The surface this binder covers on precorrin-2 dehydrogenase from Bacteroidales spans helices, a short stretch of strand and several loops. It is rich in lysine and arginine, with nonpolar side chains between them.

The target sequence, possibly one domain of the protein: MDFLPIGIRISNARILIVGGGRVATHKALILNRFTNRVTVVAPDISADIRNLPFQCIERCFQPSDLEGVTLLYICTNNRQLNRSIREAAEREGVLVNVCDSPSECDFVSPAVFGSGSLTISVASDAKDVKRSIRVRNNIKEAIENGSLRID

The starting binder, with three helices and a tail: SFKEDLIEAAEEMLAEARERGDDEFAADAEEYIEELRRADDMELDSAFELMVQIRDQYGVSQDDFF

Predicted starting complex, target first:
């Protein structure tokens, strides 16, 4: 078993995204639903990211960017660079998600949906994302049609 | 939109699966396209993770999506 089902406090956490393309944009848009304490570092950052209330640093990543960071998303199109960034983060004790490499991730996203004030998540230890999605959808449908009550 | 990008990538996977004659890959790609069409914004993160798993499972490079 590789992944502990936990909640991480993010209200005072610093999150870093390395990358400025379409995957980095996706991660930024998701994170913007939860927090503004996000920094994005890349030589070229998409307009959609720049429209978010995040700090944008238009240059290549450097190791000092990791100071005080709790969570790191590595979303560049250069696998060799991603690995070197991951190694730097490991030395600093920063938890890493390598966006195209699940085996290199310290944390992963479950299949998730919101229902009122609840966030409901289904996880399969990152081994069966398809099953997690199917079960998440079944739970969501059961809540919507009243066969599963959450009051 | 990212959802449209994922759908385009999924349609390319389906075409590849059919060109290979790989019925299991084609079925996985078809099911994935159906999930993308129903997913809301909060659900797209797991949809992205599923695309990564499908590409890894069937030997499709991740590089062109980033």
């Amino acid at each position: 078993m590789d992944f502990l089902p936990i909640g991480i406090r993010i209200s005072n956490a610093r999150i870093l995204i390395v990358g400025g393309g379409r995957v980095a944009t996706h991660k930024a848009l998701i994170l913007n639903r939860f927090t503004n304490r996000v920094t994005v570092v890349a030589p070229d950052i998409s307009a959609d990211i720049r429209n978010l209330p995040f700090q944008c640093i238009e240059r290549c990543f450097q190791p000092s960017d990791l100071e005080g960071v709790t969570l790191l998303y590595i979303c560049t199109n250069n696998r060799q660079l991603n690995r070197s960034i991951r190694e730097a983060a490991e030395r600093e004790g920063v938890l890493v998600n390598v966006c195209d490499s699940p085996s290199e991730c310290d944390f992963v996203s479950p299949a998730v949906f919101g229902s009122g004030s609840l966030t409901i998540s289904v996880a399969s230890d990152a081994k069966d994302v398809k099953r997690s999605i199917r079960v998440r959808n079944n739970i969501k449908e059961a809540i919507e049609n009243g066969s599963l009550r959450i009051d | 939109s990212f959802k449209e990008d994922l759908i385009e990538a999924a349609e390319e996977m389906l075409a590849e699966a059919r060109e290979r004659g790989d019925d299991e890959f084609a079925a996985d790609a078809e099911e994935y396209i159906e999930e993308l069409r129903r997913a809301d914004d909060m659900e797209l993160d797991s949809a992205f993770e599923l695309m990564v798993q499908i590409r890894d499972q069937y030997g499709v490079s991740q590089d062109d999506f980033f």

All structures and binding effects here are predicted by computation, and none is measured. Each variant is compared with the template, the best design so far. Substitutions are in the binder, and the residues they touch belong to the target.

What do E49D, Q53E and F66N do to the starting design? In helix 3, Glu49 forms a salt bridge with Lys27 and Gln53 hydrogen-bonds to the Val129 backbone. The terminal Phe66 lies against Val23, Cys75, Asn77, Cys99 and Asp100.

Prediction: The variant ranks higher and becomes the template. Asp49 trades Lys27 for Val129, and Glu53 bonds to the backbones of Val129 and Lys130, despite the like charge of nearby Asp128. Asn66 hydrogen-bonds with Arg22, Val23, Thr76, Asn77 and Asp100, largely through backbone atoms. These polar anchors may explain the gain.

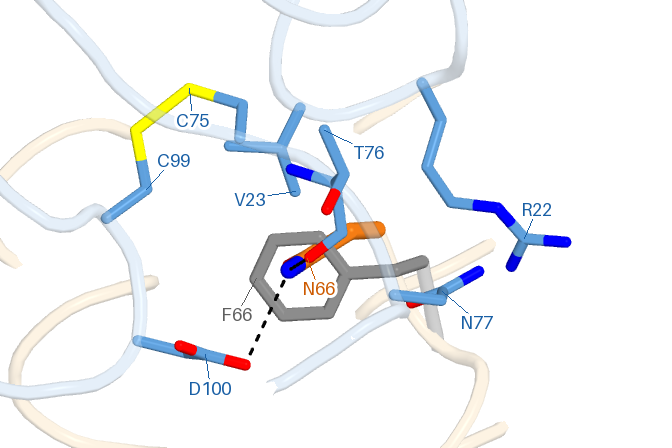
F66N, with the old side chain gray, the new one orange and target residues, including Val23, Thr76 and Asp100, blue. Here and below, any dashes link polar atoms that lie close in one sampled model; the text follows the consensus of the predictions, so the two can differ.

How do Y32L and L50F fare? Tyr32 in helix 2 has no lasting target contact, while Leu50 in helix 3 rests on Val129, Lys130 and Ile133.

Prediction: The pair is predicted to strengthen binding, and both join the template. Phe50 lies on Lys130 and Ile133, where a ring plausibly covers more nonpolar surface. Leu32 stays off the target, though it could contribute through the binder's fold.

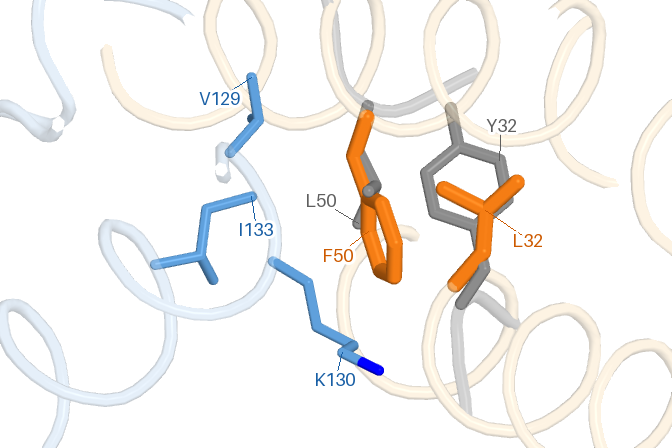
L50F and Y32L, with target Val129, Lys130 and Ile133.

What follows from D40Q, D45N and D64E? Loop residue Asp40 grazes Lys140, and Asp64 in the tail touches Asn77. Asp45 in helix 3 hydrogen-bonds to His26, pairs with Lys27 and touches Ile30.

Prediction: The effect is negative. Gln40 still grazes Lys140, Glu64 loses its contact, and Asn45 gives up His26 and keeps only a hydrogen bond to Lys27. Losing that salt bridge is a likely cost.

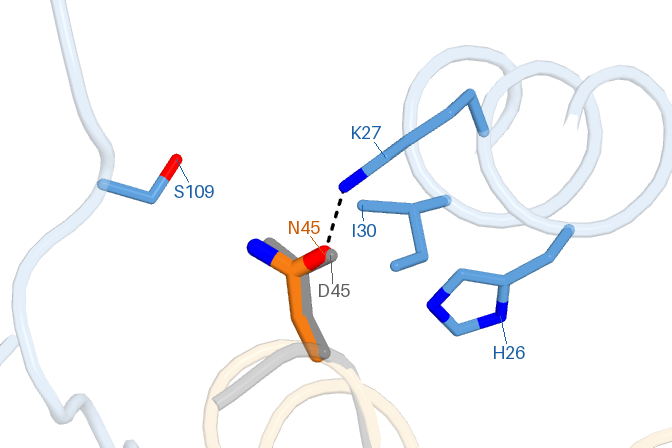
D45N beside target His26, Lys27 and Ile30.

Where do F2P and S46T leave the design? Phe2 in helix 1 covers Arg22, Val23 and His26, and Ser46 in helix 3 sits against Ala111 and Ile133.

Prediction: This variant is disfavored by the calculation. Thr46 adds a bond to the Pro110 backbone, but Pro2 leaves Arg22 and Val23, touching His26 and Leu29. The lost aromatic cover may outweigh the new bond.

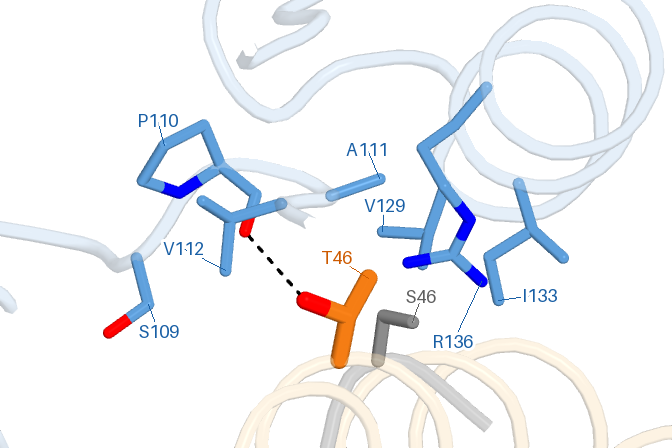
S46T near target Pro110, Ala111 and Ile133.

What about F2Y, D45Y and R55L? Phe2 lies over Arg22, Val23 and His26, Asp45 holds His26 and Lys27, and Arg55 in helix 3 forms a salt bridge with Asp100.

Prediction: The variant is far less likely to bind, by the model. Tyr2 shifts to His26 and Leu29, Tyr45 lies on Ile30 and bonds to Ser109, and Leu55 loses touch. Removing charge pairs on both sides of helix 3 probably hurts.

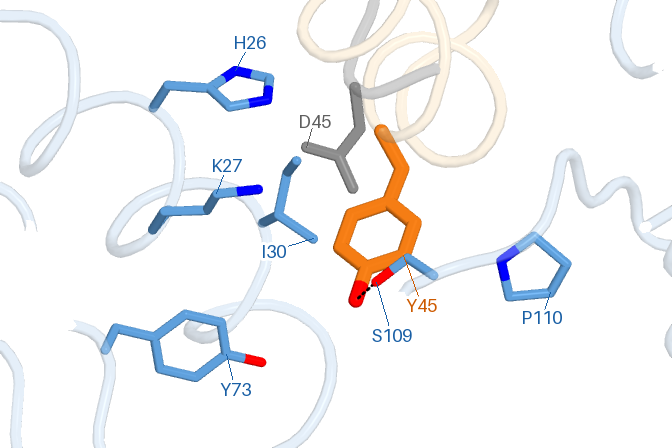
D45Y among target His26, Lys27, Ile30 and Ser109.

Now take E31F, E35S and E53S. In helix 2, Glu31 pairs with Arg134 and Glu35 with Arg136, while Glu53 bonds to the backbone at Val129 and Lys130. What happens?

Prediction: It ranks lower. Phe31 lies along Lys130, Ile133 and Arg134, Ser35 keeps only a bond to Asn137, and Ser53 disengages. Ring packing seems a poor exchange for acids on this basic helix.

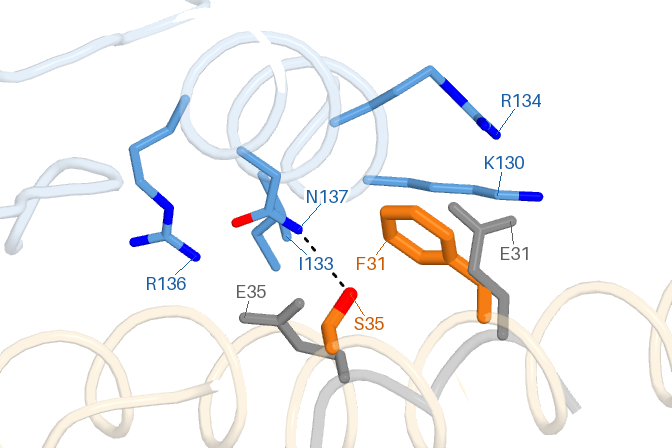
E31F and E35S facing target Lys130, Arg134, Arg136 and Asn137.

What is the effect of R38K, R55P and F65M? Arg38 in helix 2 brushes Asn137, Arg55 holds Asp100, and Phe65 in the tail rests on Arg22.

Prediction: They are predicted to weaken binding greatly. The binder cannot be placed with confidence, so there are no contacts to interpret. Proline lacks a backbone amide hydrogen and might disrupt helix 3.

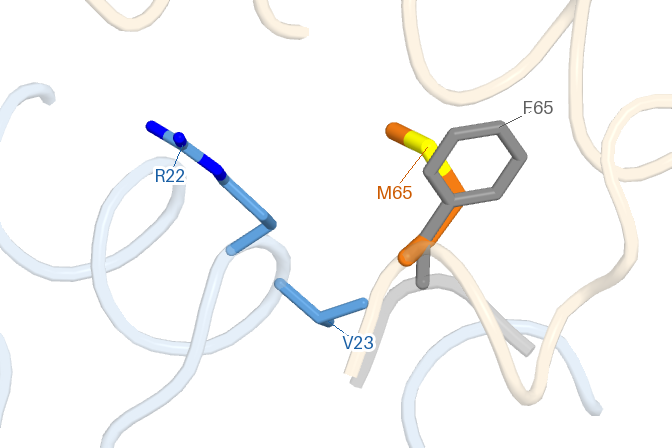
F65M with target Arg22 and Val23.

How does the template respond to D28N, D45Y and F48V? Asp28 in helix 2 pairs with Lys130, Asp45 pairs with Lys27, and Phe48 in helix 3 covers Val23.

Prediction: The calculation strongly disfavors the variant. Asn28 keeps a hydrogen bond to Lys130, Tyr45 touches only Ile30, and Val48 leaves Val23 for His26. Both lysines lose their salt bridges, which may add to the cost of shrinking residue 48.

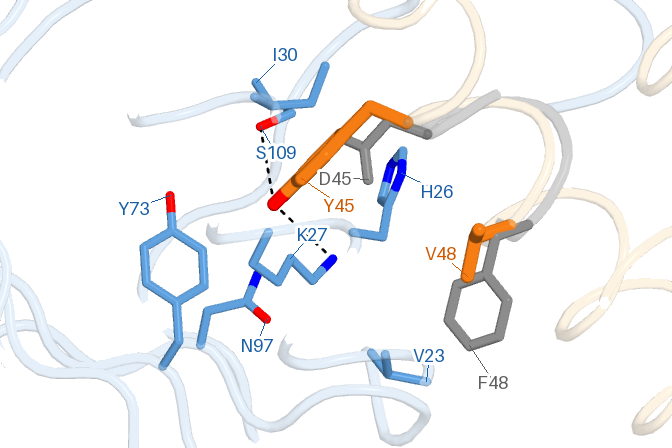
D45Y and F48V near target Val23, His26, Lys27 and Ile30.

And D28A, D49E and F65V? Here Asp28 pairs with Lys130, Asp49 touches Val129 and Phe65 lies on Arg22.

Prediction: The variant ranks far lower. Glu49 regains the starting design's salt bridge with Lys27, but Ala28 and Val65 no longer hold the target. The restored pair apparently cannot make up for them.

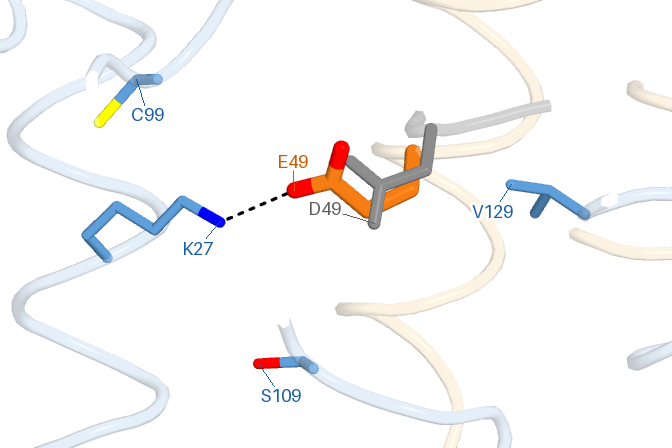
D49E with target Lys27 and Val129.

What comes of A47L and F50V, both in helix 3? Ala47 only skims Ile133, whereas Phe50 rests on it and on Lys130.

Prediction: The effect is strongly negative. Leu47 reaches Ile133, while Val50 leaves it and touches Val129 and Lys130. The binder's Glu31 and Glu35 also lose contacts, suggesting that redistributing bulk here unsettles helix 2.

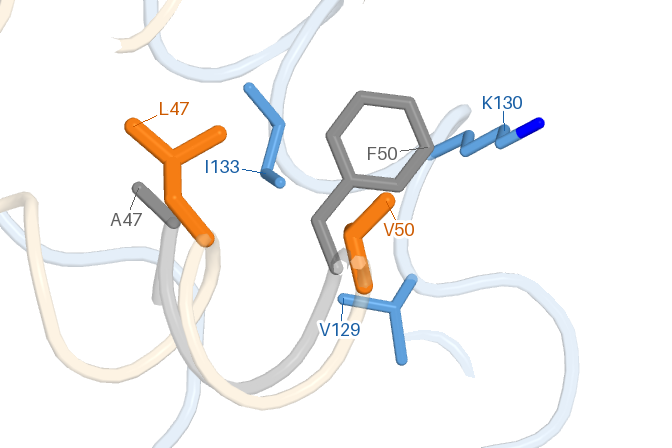
F50V and A47L against target Val129, Lys130 and Ile133.

Consider D45F, S46D and E53D. Asp45 holds His26 and Lys27, Ser46 sits on Ala111 and Ile133, and Glu53 bonds to the backbone at Val129 and Lys130. How does this variant compare?

Prediction: By the model, it is much less likely to bind. Asp46 gains a salt bridge with Arg136 and a bond to the Val112 backbone. However, Phe45 only packs against Lys27, Ile30 and Ser109, and Asp53 seems too short for the backbone bonds. Placing a charge beside nonpolar Ile133 may also be costly.

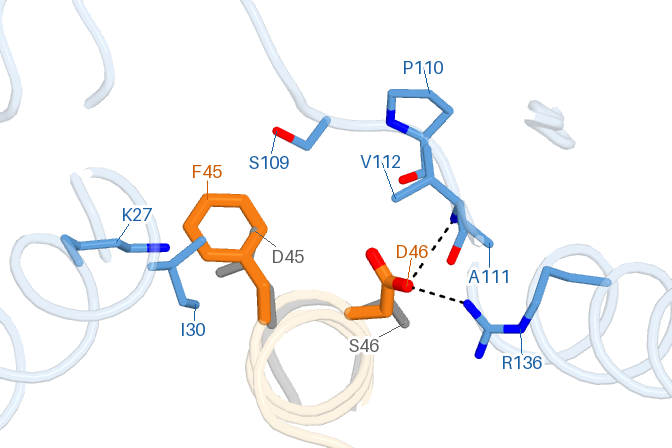
S46D and D45F with target Lys27, Ile30, Val112 and Arg136.

What do F50W and N66F bring? Phe50 covers Lys130 and Ile133, while Asn66 nestles among Val23, Cys75, Thr76 and Asn77, bonding to the Thr76 backbone.

Prediction: They are predicted to weaken binding. Trp50 adds contact with Val129, but Phe66 makes only glancing contacts and loses the Thr76 bond. This fits the idea that the tail's end is best anchored by a small amide.

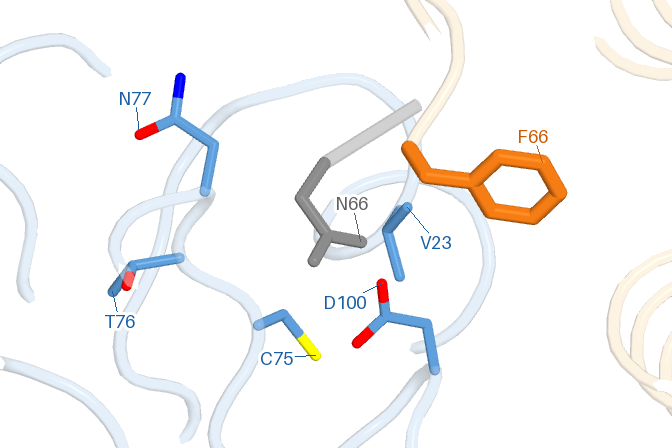
N66F near target Val23, Thr76 and Asn77.

Where does a variant with E31D, A47F and F65Q rank? Glu31 pairs with Arg134, Ala47 skims Ile133 and Phe65 rests on Arg22.

Prediction: It ranks much lower. Asp31 pairs with Lys130 instead, Phe47 presses on Ile133, and Gln65 lets go of Arg22. The binder's Glu35 loses Ile133 and Arg136, perhaps because a large residue 47 crowds helix 2.

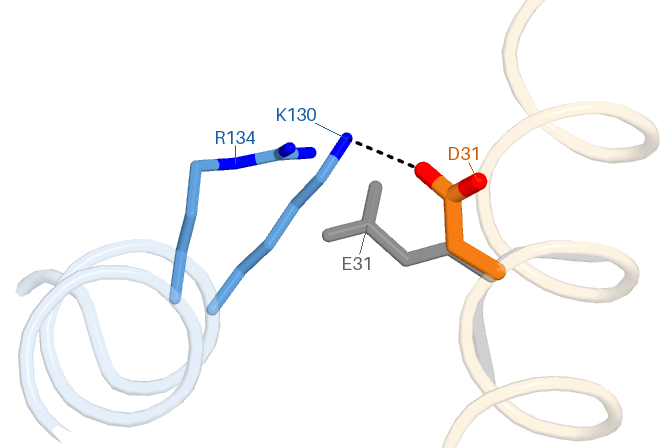
E31D with target Lys130 and Arg134.

What happens with F2Y and F65K? Both phenylalanines lie on Arg22, and Phe2 also touches Val23 and His26.

Prediction: The calculation disfavors the pair. Tyr2 keeps Arg22 and His26 but not Val23, and Lys65 hardly reaches Arg22. A ring can stack against arginine, whereas lysine is likely repelled.

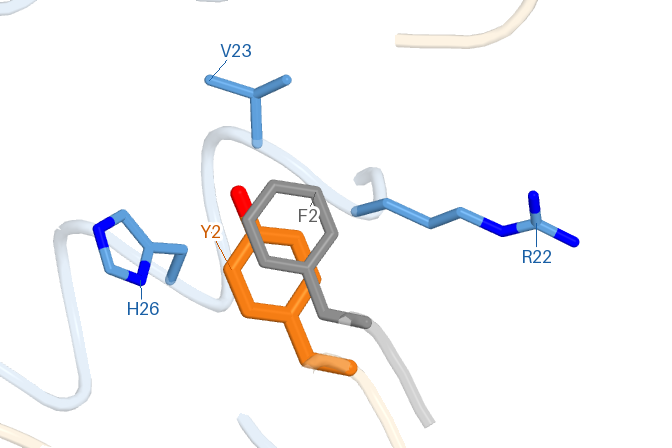
F2Y beside target Arg22, Val23 and His26.

How do F48Q and E53P play out in helix 3? Phe48 covers Val23, and Glu53 bonds to the backbone at Val129 and Lys130.

Prediction: The effect is heavily negative. The binder shifts on the target, with Gln48 bonding to the Cys99 backbone and Pro53 touching Pro102. Both original anchors are gone, and proline may also distort the helix.

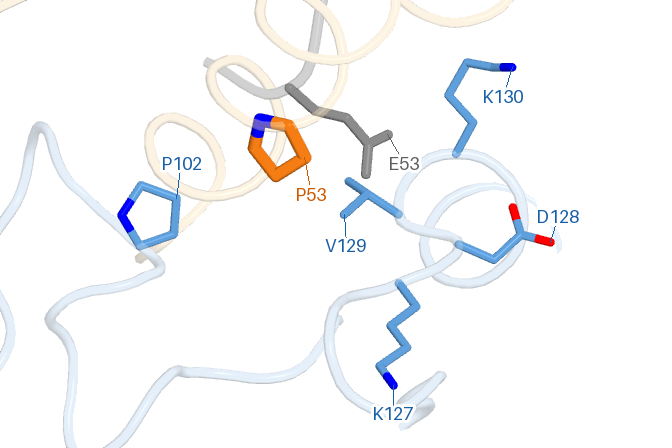
E53P near target Pro102, Val129 and Lys130.

What of E43D, S46E and N66H? Glu43 in helix 3 touches Arg136 and pairs with Lys140, Ser46 sits on Ala111 and Ile133, and Asn66 bonds to the Thr76 backbone.

Prediction: A large weakening of binding is predicted. The shorter Asp43 loses Arg136 and Lys140, and His66 bonds to Asp100 instead of Thr76. Glu46 pairs with Arg136, as Asp46 did, but that gain again seems insufficient.

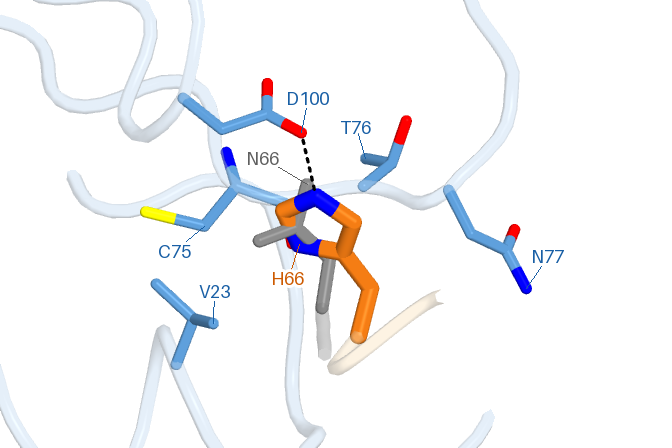
N66H among target Val23, Thr76, Asn77 and Asp100.

What do M42W and L44Y do at the start of helix 3? Met42 lies on Ile30, Arg33 and Phe34, and Leu44 touches His26.

Prediction: The variant is less likely to bind, by the model. Trp42 leaves Ile30 but extends to Phe113, Gly114 and Thr119, while Tyr44 stays on His26. The contacts do not clearly explain the drop.

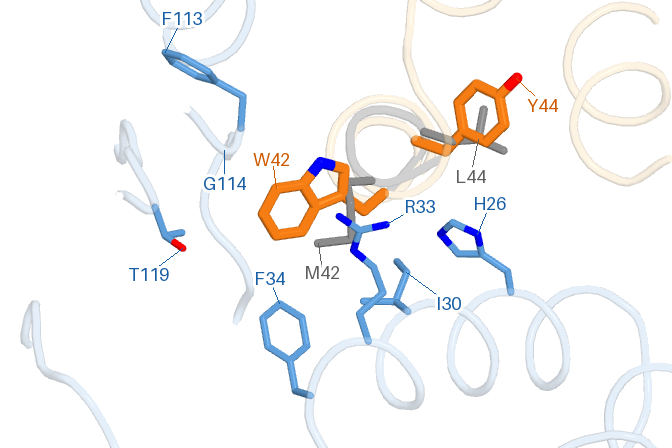
M42W and L44Y with target His26, Ile30, Phe34 and Phe113.

How do D5Y and D64N compare? Asp5 in helix 1 forms a salt bridge with Arg22, and Asp64 touches Asn77 close to the like-charged Asp100.

Prediction: The variant ranks about level, and the template stays. Tyr5 packs against Arg22 and hydrogen-bonds to it, while Asn64 bonds to the Asn77 backbone and touches Arg79. Relief from repulsion may offset the lost salt bridge, or both changes may matter little.

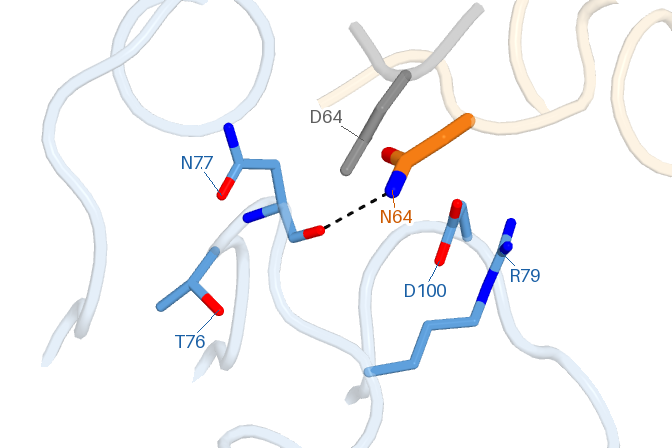
D64N near target Asn77, Arg79 and Asp100.

What results from A47M and R55K? Ala47 skims Ile133, and Arg55 pairs with Asp100 and bonds to its backbone.

Prediction: The pair ranks lower. Met47 reaches Ile133, but the binder's Glu35 loses Arg136, and Lys55 makes no lasting contact. Positive charge alone seems unable to replace arginine's reach and hydrogen bonding.

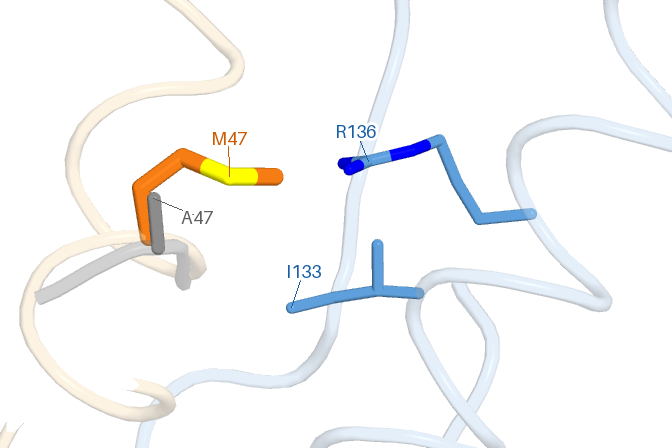
A47M with target Ile133 and Arg136.

The best design overall carries Y32L, E49D, L50F, Q53E and F66N. It ranks far higher than the start, with a confidently predicted interface.

Its sequence: SFKEDLIEAAEEMLAEARERGDDEFAADAEELIEELRRADDMELDSAFDFMVEIRDQYGVSQDDFN

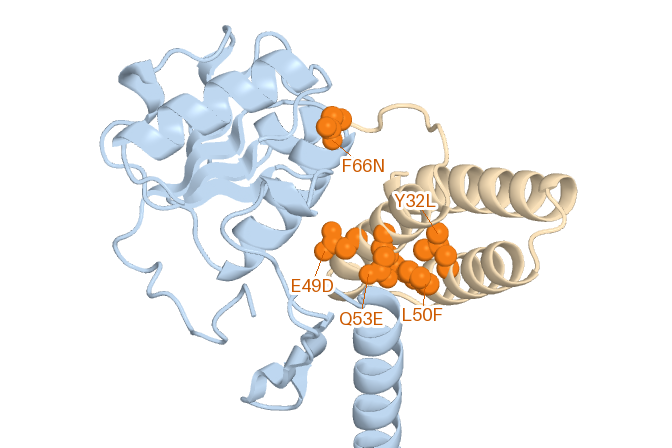
The final complex, with the target pale blue, the binder pale orange and the changed side chains as orange spheres.

What does this target want from a binder? Every variant combines substitutions, so single-position preferences are inferences. The predictions favor acids facing the basic residues: binder Asp28 at Lys130, Glu31 at Arg134, Glu35 at Arg136, Glu43 at Lys140 and Asp45 at Lys27. They favor phenylalanine at binder positions 2, 48 and 65, around Arg22 and Val23, and at 50, over Lys130 and Ile133. Binder Glu53 and Asn66 supply hydrogen bonds to the target's backbone, and Arg55 meets the acidic Asp100. Positions 5 and 64 appear more tolerant.

The predictions argue against enlarging binder Ser46 or Ala47, neutralizing Asp45, removing the ring at 65 and putting proline in helix 3. A new contact is not enough when an established anchor is lost along the way.